# Substitutions in a minibinder against an actinomycete polyketide cyclase

The target was a polyketide cyclase from Actinomycetes.

Target sequence: MARLPDEVVAAIGRITIAAGDLELILAWIGADQAGGNAFEVLARPGEPVRAARGSVEFATPEYRQAYLPVVEIAAKLLAKRHAVVSAMWVSEAPDESERRWELLDDKTHVRQLVDPRALDELSRQLLEARNRLVAIVTAQLNNDPVPAP

Starting binder: MKMMKKLKKVLKTKEAKEFLKKVKNMGLTSSETIEMVKKILDKNPNNDFVKMMAYLILFEFFFLR

Structure prediction before any mutation:
């Protein structure tokens, strides 16, 4: 039985951690209109993004304009995380020296070639989105200007 | 943003600053902090000050590392 390379497994682990951190800041933002309990938001799949979208609507225009694109980027990145963790992993390399791993989407059966560098780029993007949201929240709490994109 | 507006006012008070300092000095682990926040929220579901302090604790301890 072929096993995923250790570097692919590690990259998936980093994606999982980064996505959790991003979901937590989204849930924290989303809890603003839900009475401040981020853990209730985290308990429901997809709820962190939905709740954050709702909460940022009530920000002043300057902060709302900063939040909205990052929340939408976060939504797309979390969908990619779902695809990675929910897919079947297959290899079609008859020569082991040229083995390549692909994602088979569990619903559409679309195959996508993925390597460890692409996976690590996803984890970097997840962390970046999280850091941008934290920066906007911090600026808002301090009445500071919106952070530069 | 409803909780954010309340937090801005509370963060300027000496009481909130002293409370956050006390929590930081407890040296809690991440697991202990989460448990404390959950207990506080469960015991005080209708107390706005308590909710705001729990909301602040999460932000300070998990996002400003």
């Amino acid at each position: 039985m072929a096993r995923l390379p250790d570097e692919v497994v590690a990259a998936i682990g980093r994606i999982t951690i980064a996505a959790g951190d991003l979901e937590l800041i989204l849930a924290w933002i989303g809890a603003d209109q839900a009475g401040g309990n981020a853990f209730e938001v985290l308990a429901r799949p997809g709820e962190p993004v939905r709740a954050a979208r709702g909460s940022v609507e009530f920000a002043t225009p300057e902060y709302r304009q900063a939040y909205l694109p990052v929340v939408e980027i976060a939504a797309k990145l979390l969908a990619k995380r779902h695809a990675v963790v929910s897919a079947m992993w297959v290899s079609e390399a008859p020569d082991e020296s040229e083995r390549r791993w692909e994602l088979l989407d569990d619903k559409t059966h679309v195959r996508q070639l993925v390597d460890p560098r692409a996976l690590d780029e996803l984890s970097r993007q997840l962390l970046e989105a999280r850091n941008r949201l934290v920066a906007i929240v911090t600026a808002q709490l301090n009445n500071d200007p919106v952070p530069a994109p | 943003m409803k909780m954010m507006k309340k937090l801005k006012k509370v963060l300027k008070t000496k009481e909130a600053k002293e409370f956050l300092k006390k929590v930081k000095n407890m040296g809690l682990t991440s697991s202990e902090t989460i448990e404390m926040v959950k207990k506080i929220l469960d015991k005080n579901p209708n107390n706005d000050f308590v909710k705001m302090m729990a909301y602040l604790i999460l932000f300070e301890f998990f996002f400003l590392r």

All structures and binding effects described here were computed, and none was measured.

## The chain ends and helix 3

When K2Y was put into the starting binder, predicted affinity for the target held about level. Binder Lys2, in helix 1, hydrogen-bonded to target Asp32 through its backbone, and tyrosine kept that bond, which may explain the tolerance. Binder Met4 also gained a contact with target Val137, but the starting design remained the best so far.

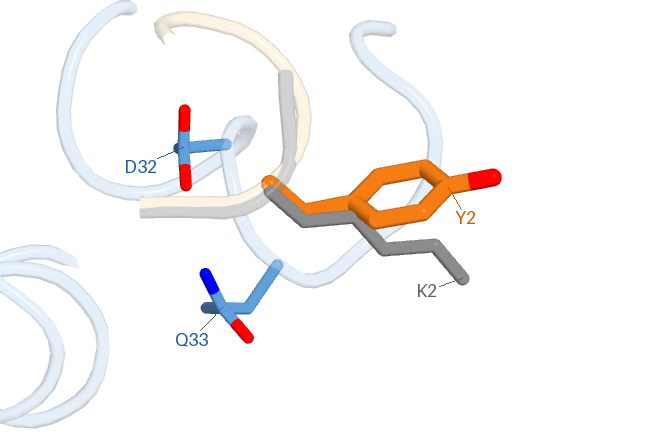
K2Y beside target Asp32 and Gln33, with the old side chain in gray, the new one in orange and target residues in blue. Only one of the repeated predictions is pictured each time, with dashes for its possible hydrogen bonds; the text counts only contacts that most of the models share.

The F63D mutant was predicted to bind far more loosely than the starting design and was set aside. Binder Phe63, in helix 4, had rested against target Leu24, Ile25, Trp28 and Val134. With aspartate there, the binder could not be placed reliably on the target. Burying a charge in this hydrophobic patch probably carried a heavy cost.

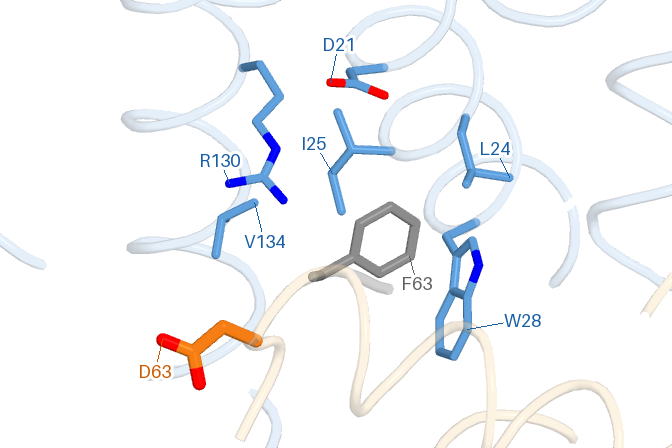
F63D among target Asp21, Leu24, Ile25, Trp28, Arg130 and Val134.

After the binder underwent R65H, its complex was expected to form about as readily as before, and arginine was retained. Binder Arg65 formed a salt bridge with target Asp21 but also lay near the like charge of target Arg130. Histidine only grazed Arg130, so an attraction and a repulsion may have been lost together.

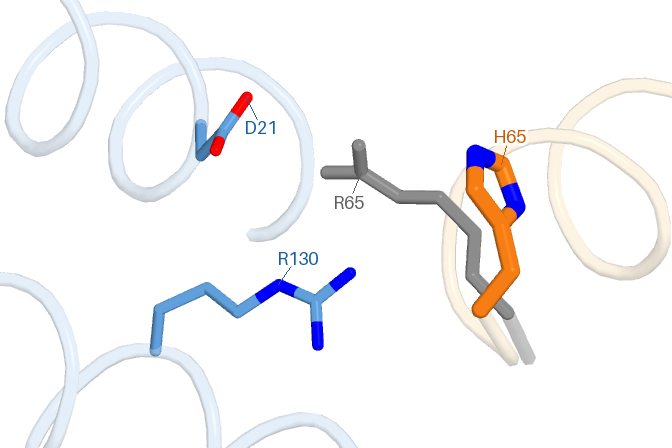
R65H near target Asp21 and Arg130.

Once K43D was introduced, the modelled binding became neither appreciably tighter nor weaker, and the substitution was not kept. Binder position 43, in helix 3, made no lasting contact with the target as either lysine or aspartate, which probably explains why reversing its charge mattered little.

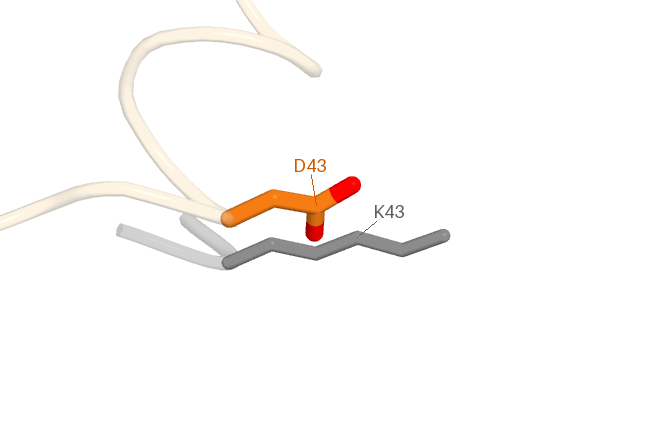
K43D, with no target residue close enough to be drawn.

## The N-terminal loop and helix 1

With M1H, the computed complex seemed about as tightly bound, so methionine stayed. Binder Met1 lay against target Asp32, Phe58 and Ala59 and shared a backbone hydrogen bond with Phe58. Histidine kept only the Ala59 contact and added a hydrogen bond to target Gln140. Contacts of binder Met3, Met4 and Tyr55 also shifted, and the gains may have offset the losses.

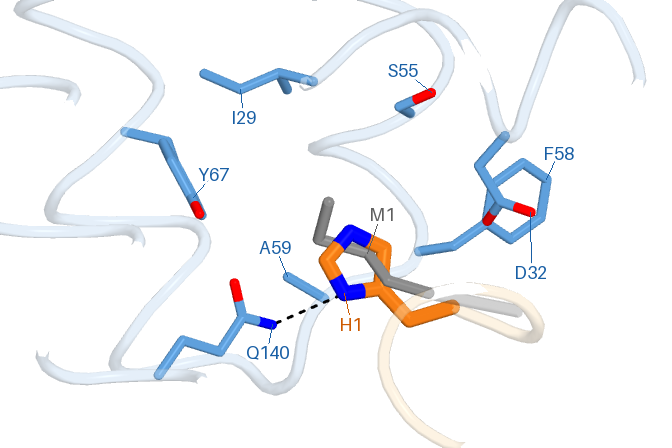
M1H with target residues including Asp32, Phe58, Ala59 and Gln140.

L7W probably left the binder holding the target less tightly, according to the prediction, and was dropped. Binder Leu7, in helix 1, had contacted target Trp28 and Leu141, whereas the mutant gave no dependable bound structure. Tryptophan is also hydrophobic, so its bulk was the likelier difficulty.

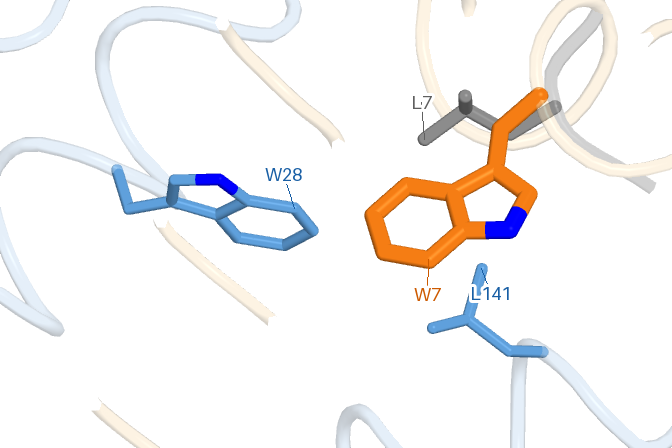
L7W next to target Trp28 and Leu141.

When M4H was put into the binder, predicted affinity fell, and the starting design stood. Binder Met4 had touched target Trp28, Gln140 and Leu141 while its backbone bonded to target Asp32. The mutant's placement was uncertain, but a rigid, polar ring plausibly suited this largely nonpolar site less well than flexible methionine.

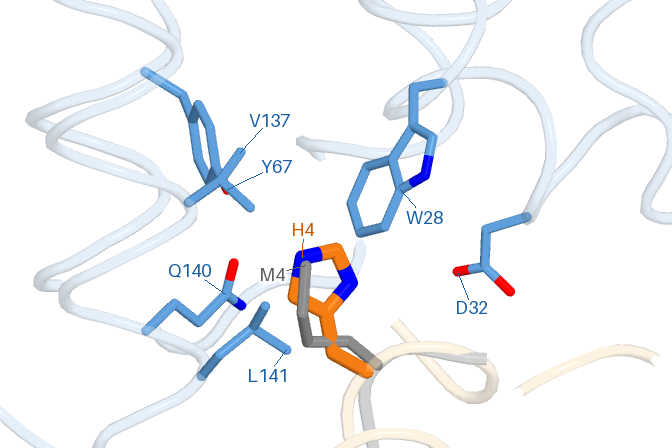
M4H with target residues including Trp28, Asp32, Gln140 and Leu141.

## The end of helix 4 and the N-terminal residues

The F63L mutant was predicted to bind more tightly and became the best design so far. Binder Leu63 kept the contacts with target Leu24, Ile25 and Trp28, lost that with Val134, and gained a hydrogen bond from its backbone to target Arg130. Binder Met4 also reached target Val137. Taken with F63D, this suggested that the patch needed a hydrophobic side chain and accommodated leucine better than an aromatic ring.

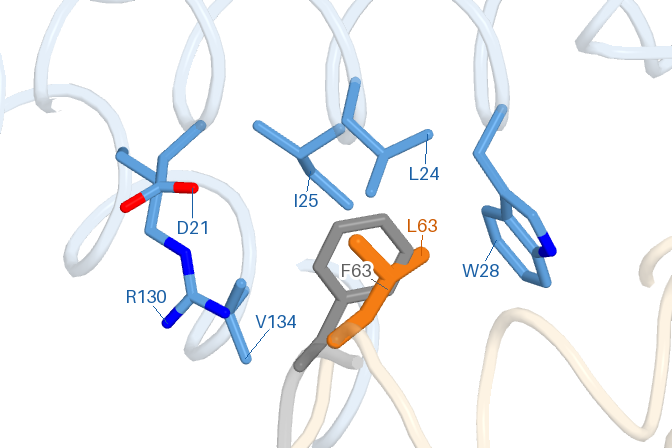
F63L among target Asp21, Leu24, Ile25, Trp28, Arg130 and Val134.

After the F63L design underwent M1R, its complex was expected to form far less readily, and the substitution was discarded. Binder Met1 had lain against target Asp32, Ser55, Phe58 and Ala59, and no reliable arrangement emerged with arginine. Histidine had been tolerated in the starting design, so arginine's length and full charge may have been the problem at this partly nonpolar site.

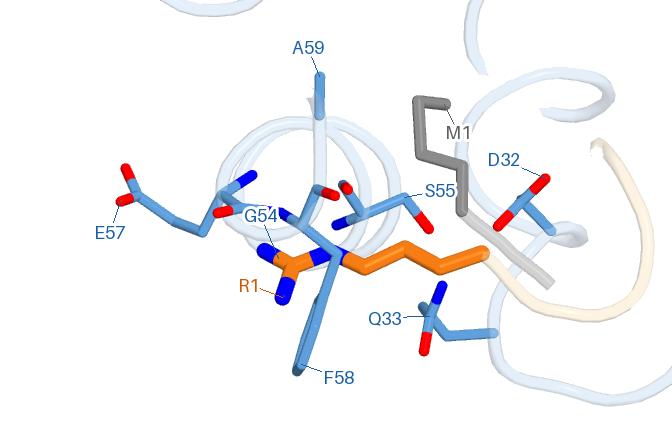
M1R laid onto the earlier design's pose, with target residues including Asp32, Ser55, Phe58 and Ala59.

Once K2T was introduced, the F63L design became a weaker binder in the prediction, so lysine stayed. Binder Thr2 touched target Asp32 and bonded to it through the side chain instead of the backbone. Binder Met4 gained contact with Asp32, but binder Met1 lost both target Asp32 and Ala59. Unlike lysine and tyrosine, threonine is β-branched, and it may have distorted the start of helix 1.

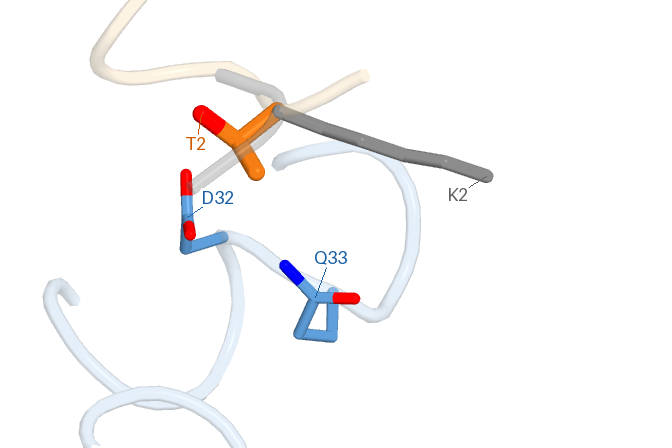
K2T beside target Asp32 and Gln33.

With F62V, the modelled complex seemed more tightly bound, and F63L+F62V became the best design so far. Binder Phe62, in helix 4, had bonded through its backbone to target Arg130, whereas valine only brushed target Leu24 and Arg130. Binder Phe59, however, gained contact with target Val134. Removing the bulky ring may have let the neighboring part of the helix sit better.

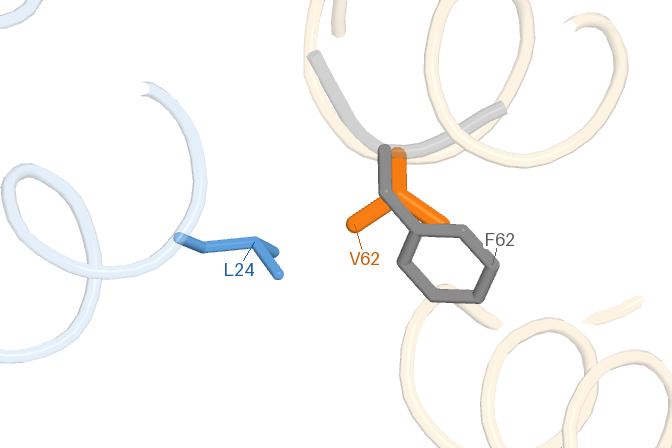
F62V near target Leu24.

M3F probably loosened the predicted binding of F63L+F62V and was not carried forward. Like binder Met3, phenylalanine lay against target Asp32, Gly35 and Gly36. Its backbone still bonded to Asp32, but the bond between the two backbones disappeared, and binder Met4 lost target Val137. The rigid ring may have fitted less well, although these small contact changes did not clearly explain the result.

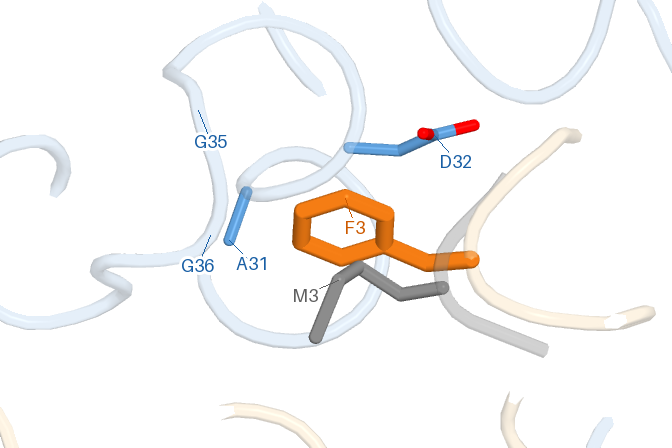
M3F against target Ala31, Asp32, Gly35 and Gly36.

## The helical face around target Trp28 and Phe39

When I34M was put into F63L+F62V, predicted affinity held, and isoleucine was retained. Binder Ile34, in helix 3, contacted target Phe39, and the longer methionine also reached target Leu24. That gain may have been offset elsewhere, since binder Phe59 lost target Val134 and binder Met3 lost its bond to the backbone of target Asp32.

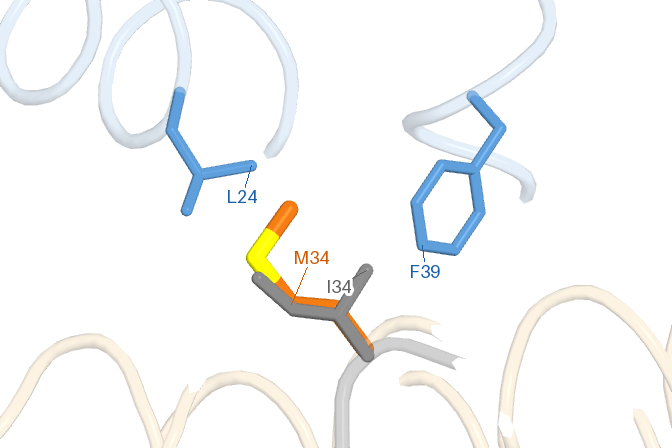
I34M with target Leu24 and Phe39.

The F59H mutant was predicted to be roughly on par with the best design so far and was not adopted. Binder Phe59, in helix 4, touched target Trp28, Val134, Val137 and Leu141. Histidine lost both valines, and binder Met3 again lost its bond to the backbone of target Asp32. A flat ring against Trp28 and Leu141 was perhaps sufficient.

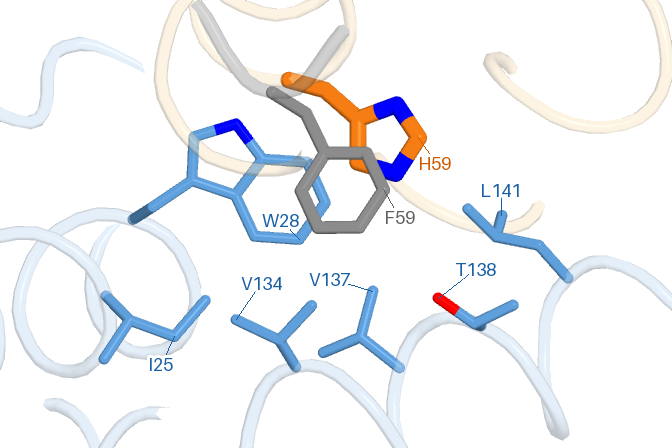
F59H with target residues including Trp28, Val134, Val137 and Leu141.

After the binder underwent L41G, its complex was expected to form about as readily, and leucine stayed. Glycine removed the contact between binder Leu41, in helix 3, and target Phe39, and binder Val37 lost Phe39 as well. These two contacts therefore appeared to contribute little.

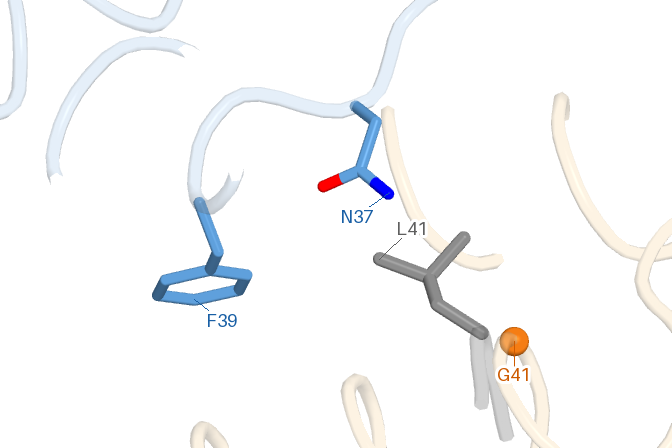
L41G near target Asn37 and Phe39.

Once M4I was introduced, the computed binding became neither clearly tighter nor weaker, so methionine remained. Binder Ile4 kept target Trp28, Gln140 and Leu141 but lost Val137 and the hydrogen bond to Asp32. Several other contacts rearranged, with binder Met3 reaching target Trp28. Alongside M4H, this suggested that hydrophobicity mattered more here than exact shape.

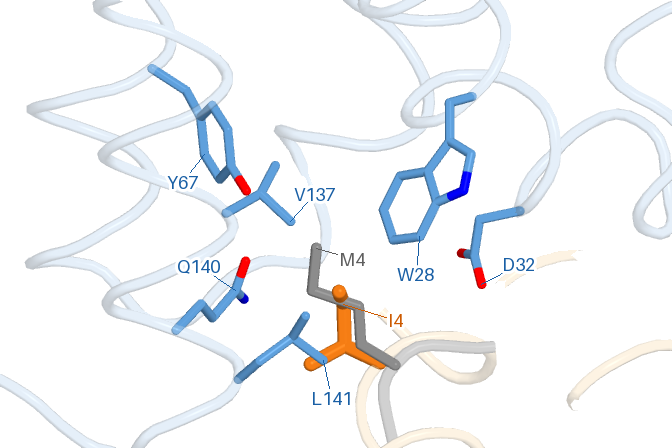
M4I with target residues including Trp28, Val137, Gln140 and Leu141.

With K51Q, the predicted complex seemed more tightly bound than that of F63L+F62V, and the substitution was kept. Binder Lys51, in helix 4, scarcely reached target Gly35, and glutamine made no persistent contact. Elsewhere, binder Met3 and Tyr55 gained target Ala31, and binder Leu41 gained target Asn37, while binder Met1 and Met3 lost some contacts around target Asp32 and Gly35. Direct contacts did not explain the improvement, which may have reflected a small shift in how the binder sat.

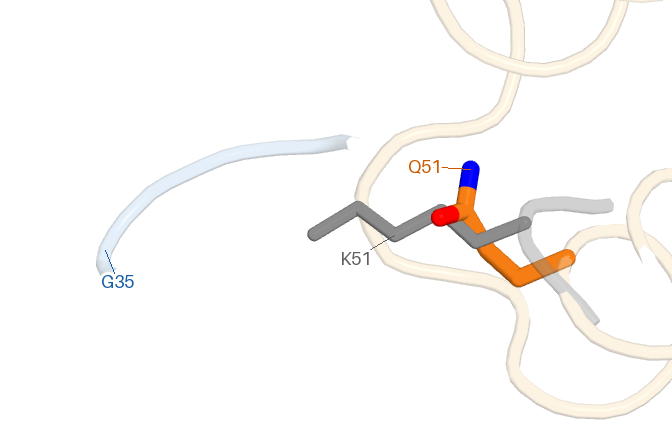
K51Q near target Gly35.

## The whole interface

The best design overall was F63L+F62V+K51Q. It was predicted to bind far better than the starting design, and its interface was modelled with confidence.

Final binder: MKMMKKLKKVLKTKEAKEFLKKVKNMGLTSSETIEMVKKILDKNPNNDFVQMMAYLILFEFVLLR

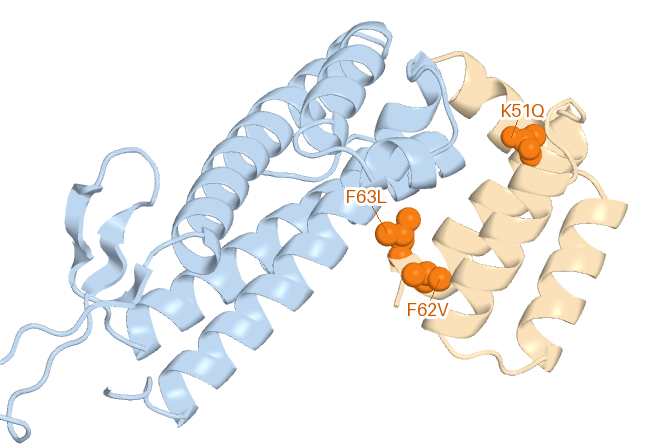
The final complex, with the target in pale blue, the binder in pale orange and the side chains of F63L+F62V+K51Q as orange spheres.

The predictions favored a binder that surrounded target Trp28 and its nonpolar neighbors with hydrophobic side chains. On the binder, position 63 did best with leucine, position 4 accepted methionine or isoleucine, and position 7 preferred leucine to tryptophan. Position 59 tolerated either a phenylalanine or a histidine ring. At the margins, valine was favored over phenylalanine at position 62, and neutral glutamine over lysine at position 51.

Near target Asp32 and Phe58, the predictions favored methionine or histidine at binder position 1, lysine or tyrosine at position 2, and methionine at position 3. Binder Lys8, Lys38, Tyr55 and Leu58 also contacted the target but were never varied, so their requirements remained unknown.

The substitutions most strongly disfavored placed a charge on the binder's packing surface, namely aspartate at position 63 and arginine at position 1. The predictions also argued against bulky rings at positions 3 and 7, polar histidine at position 4 and threonine at position 2.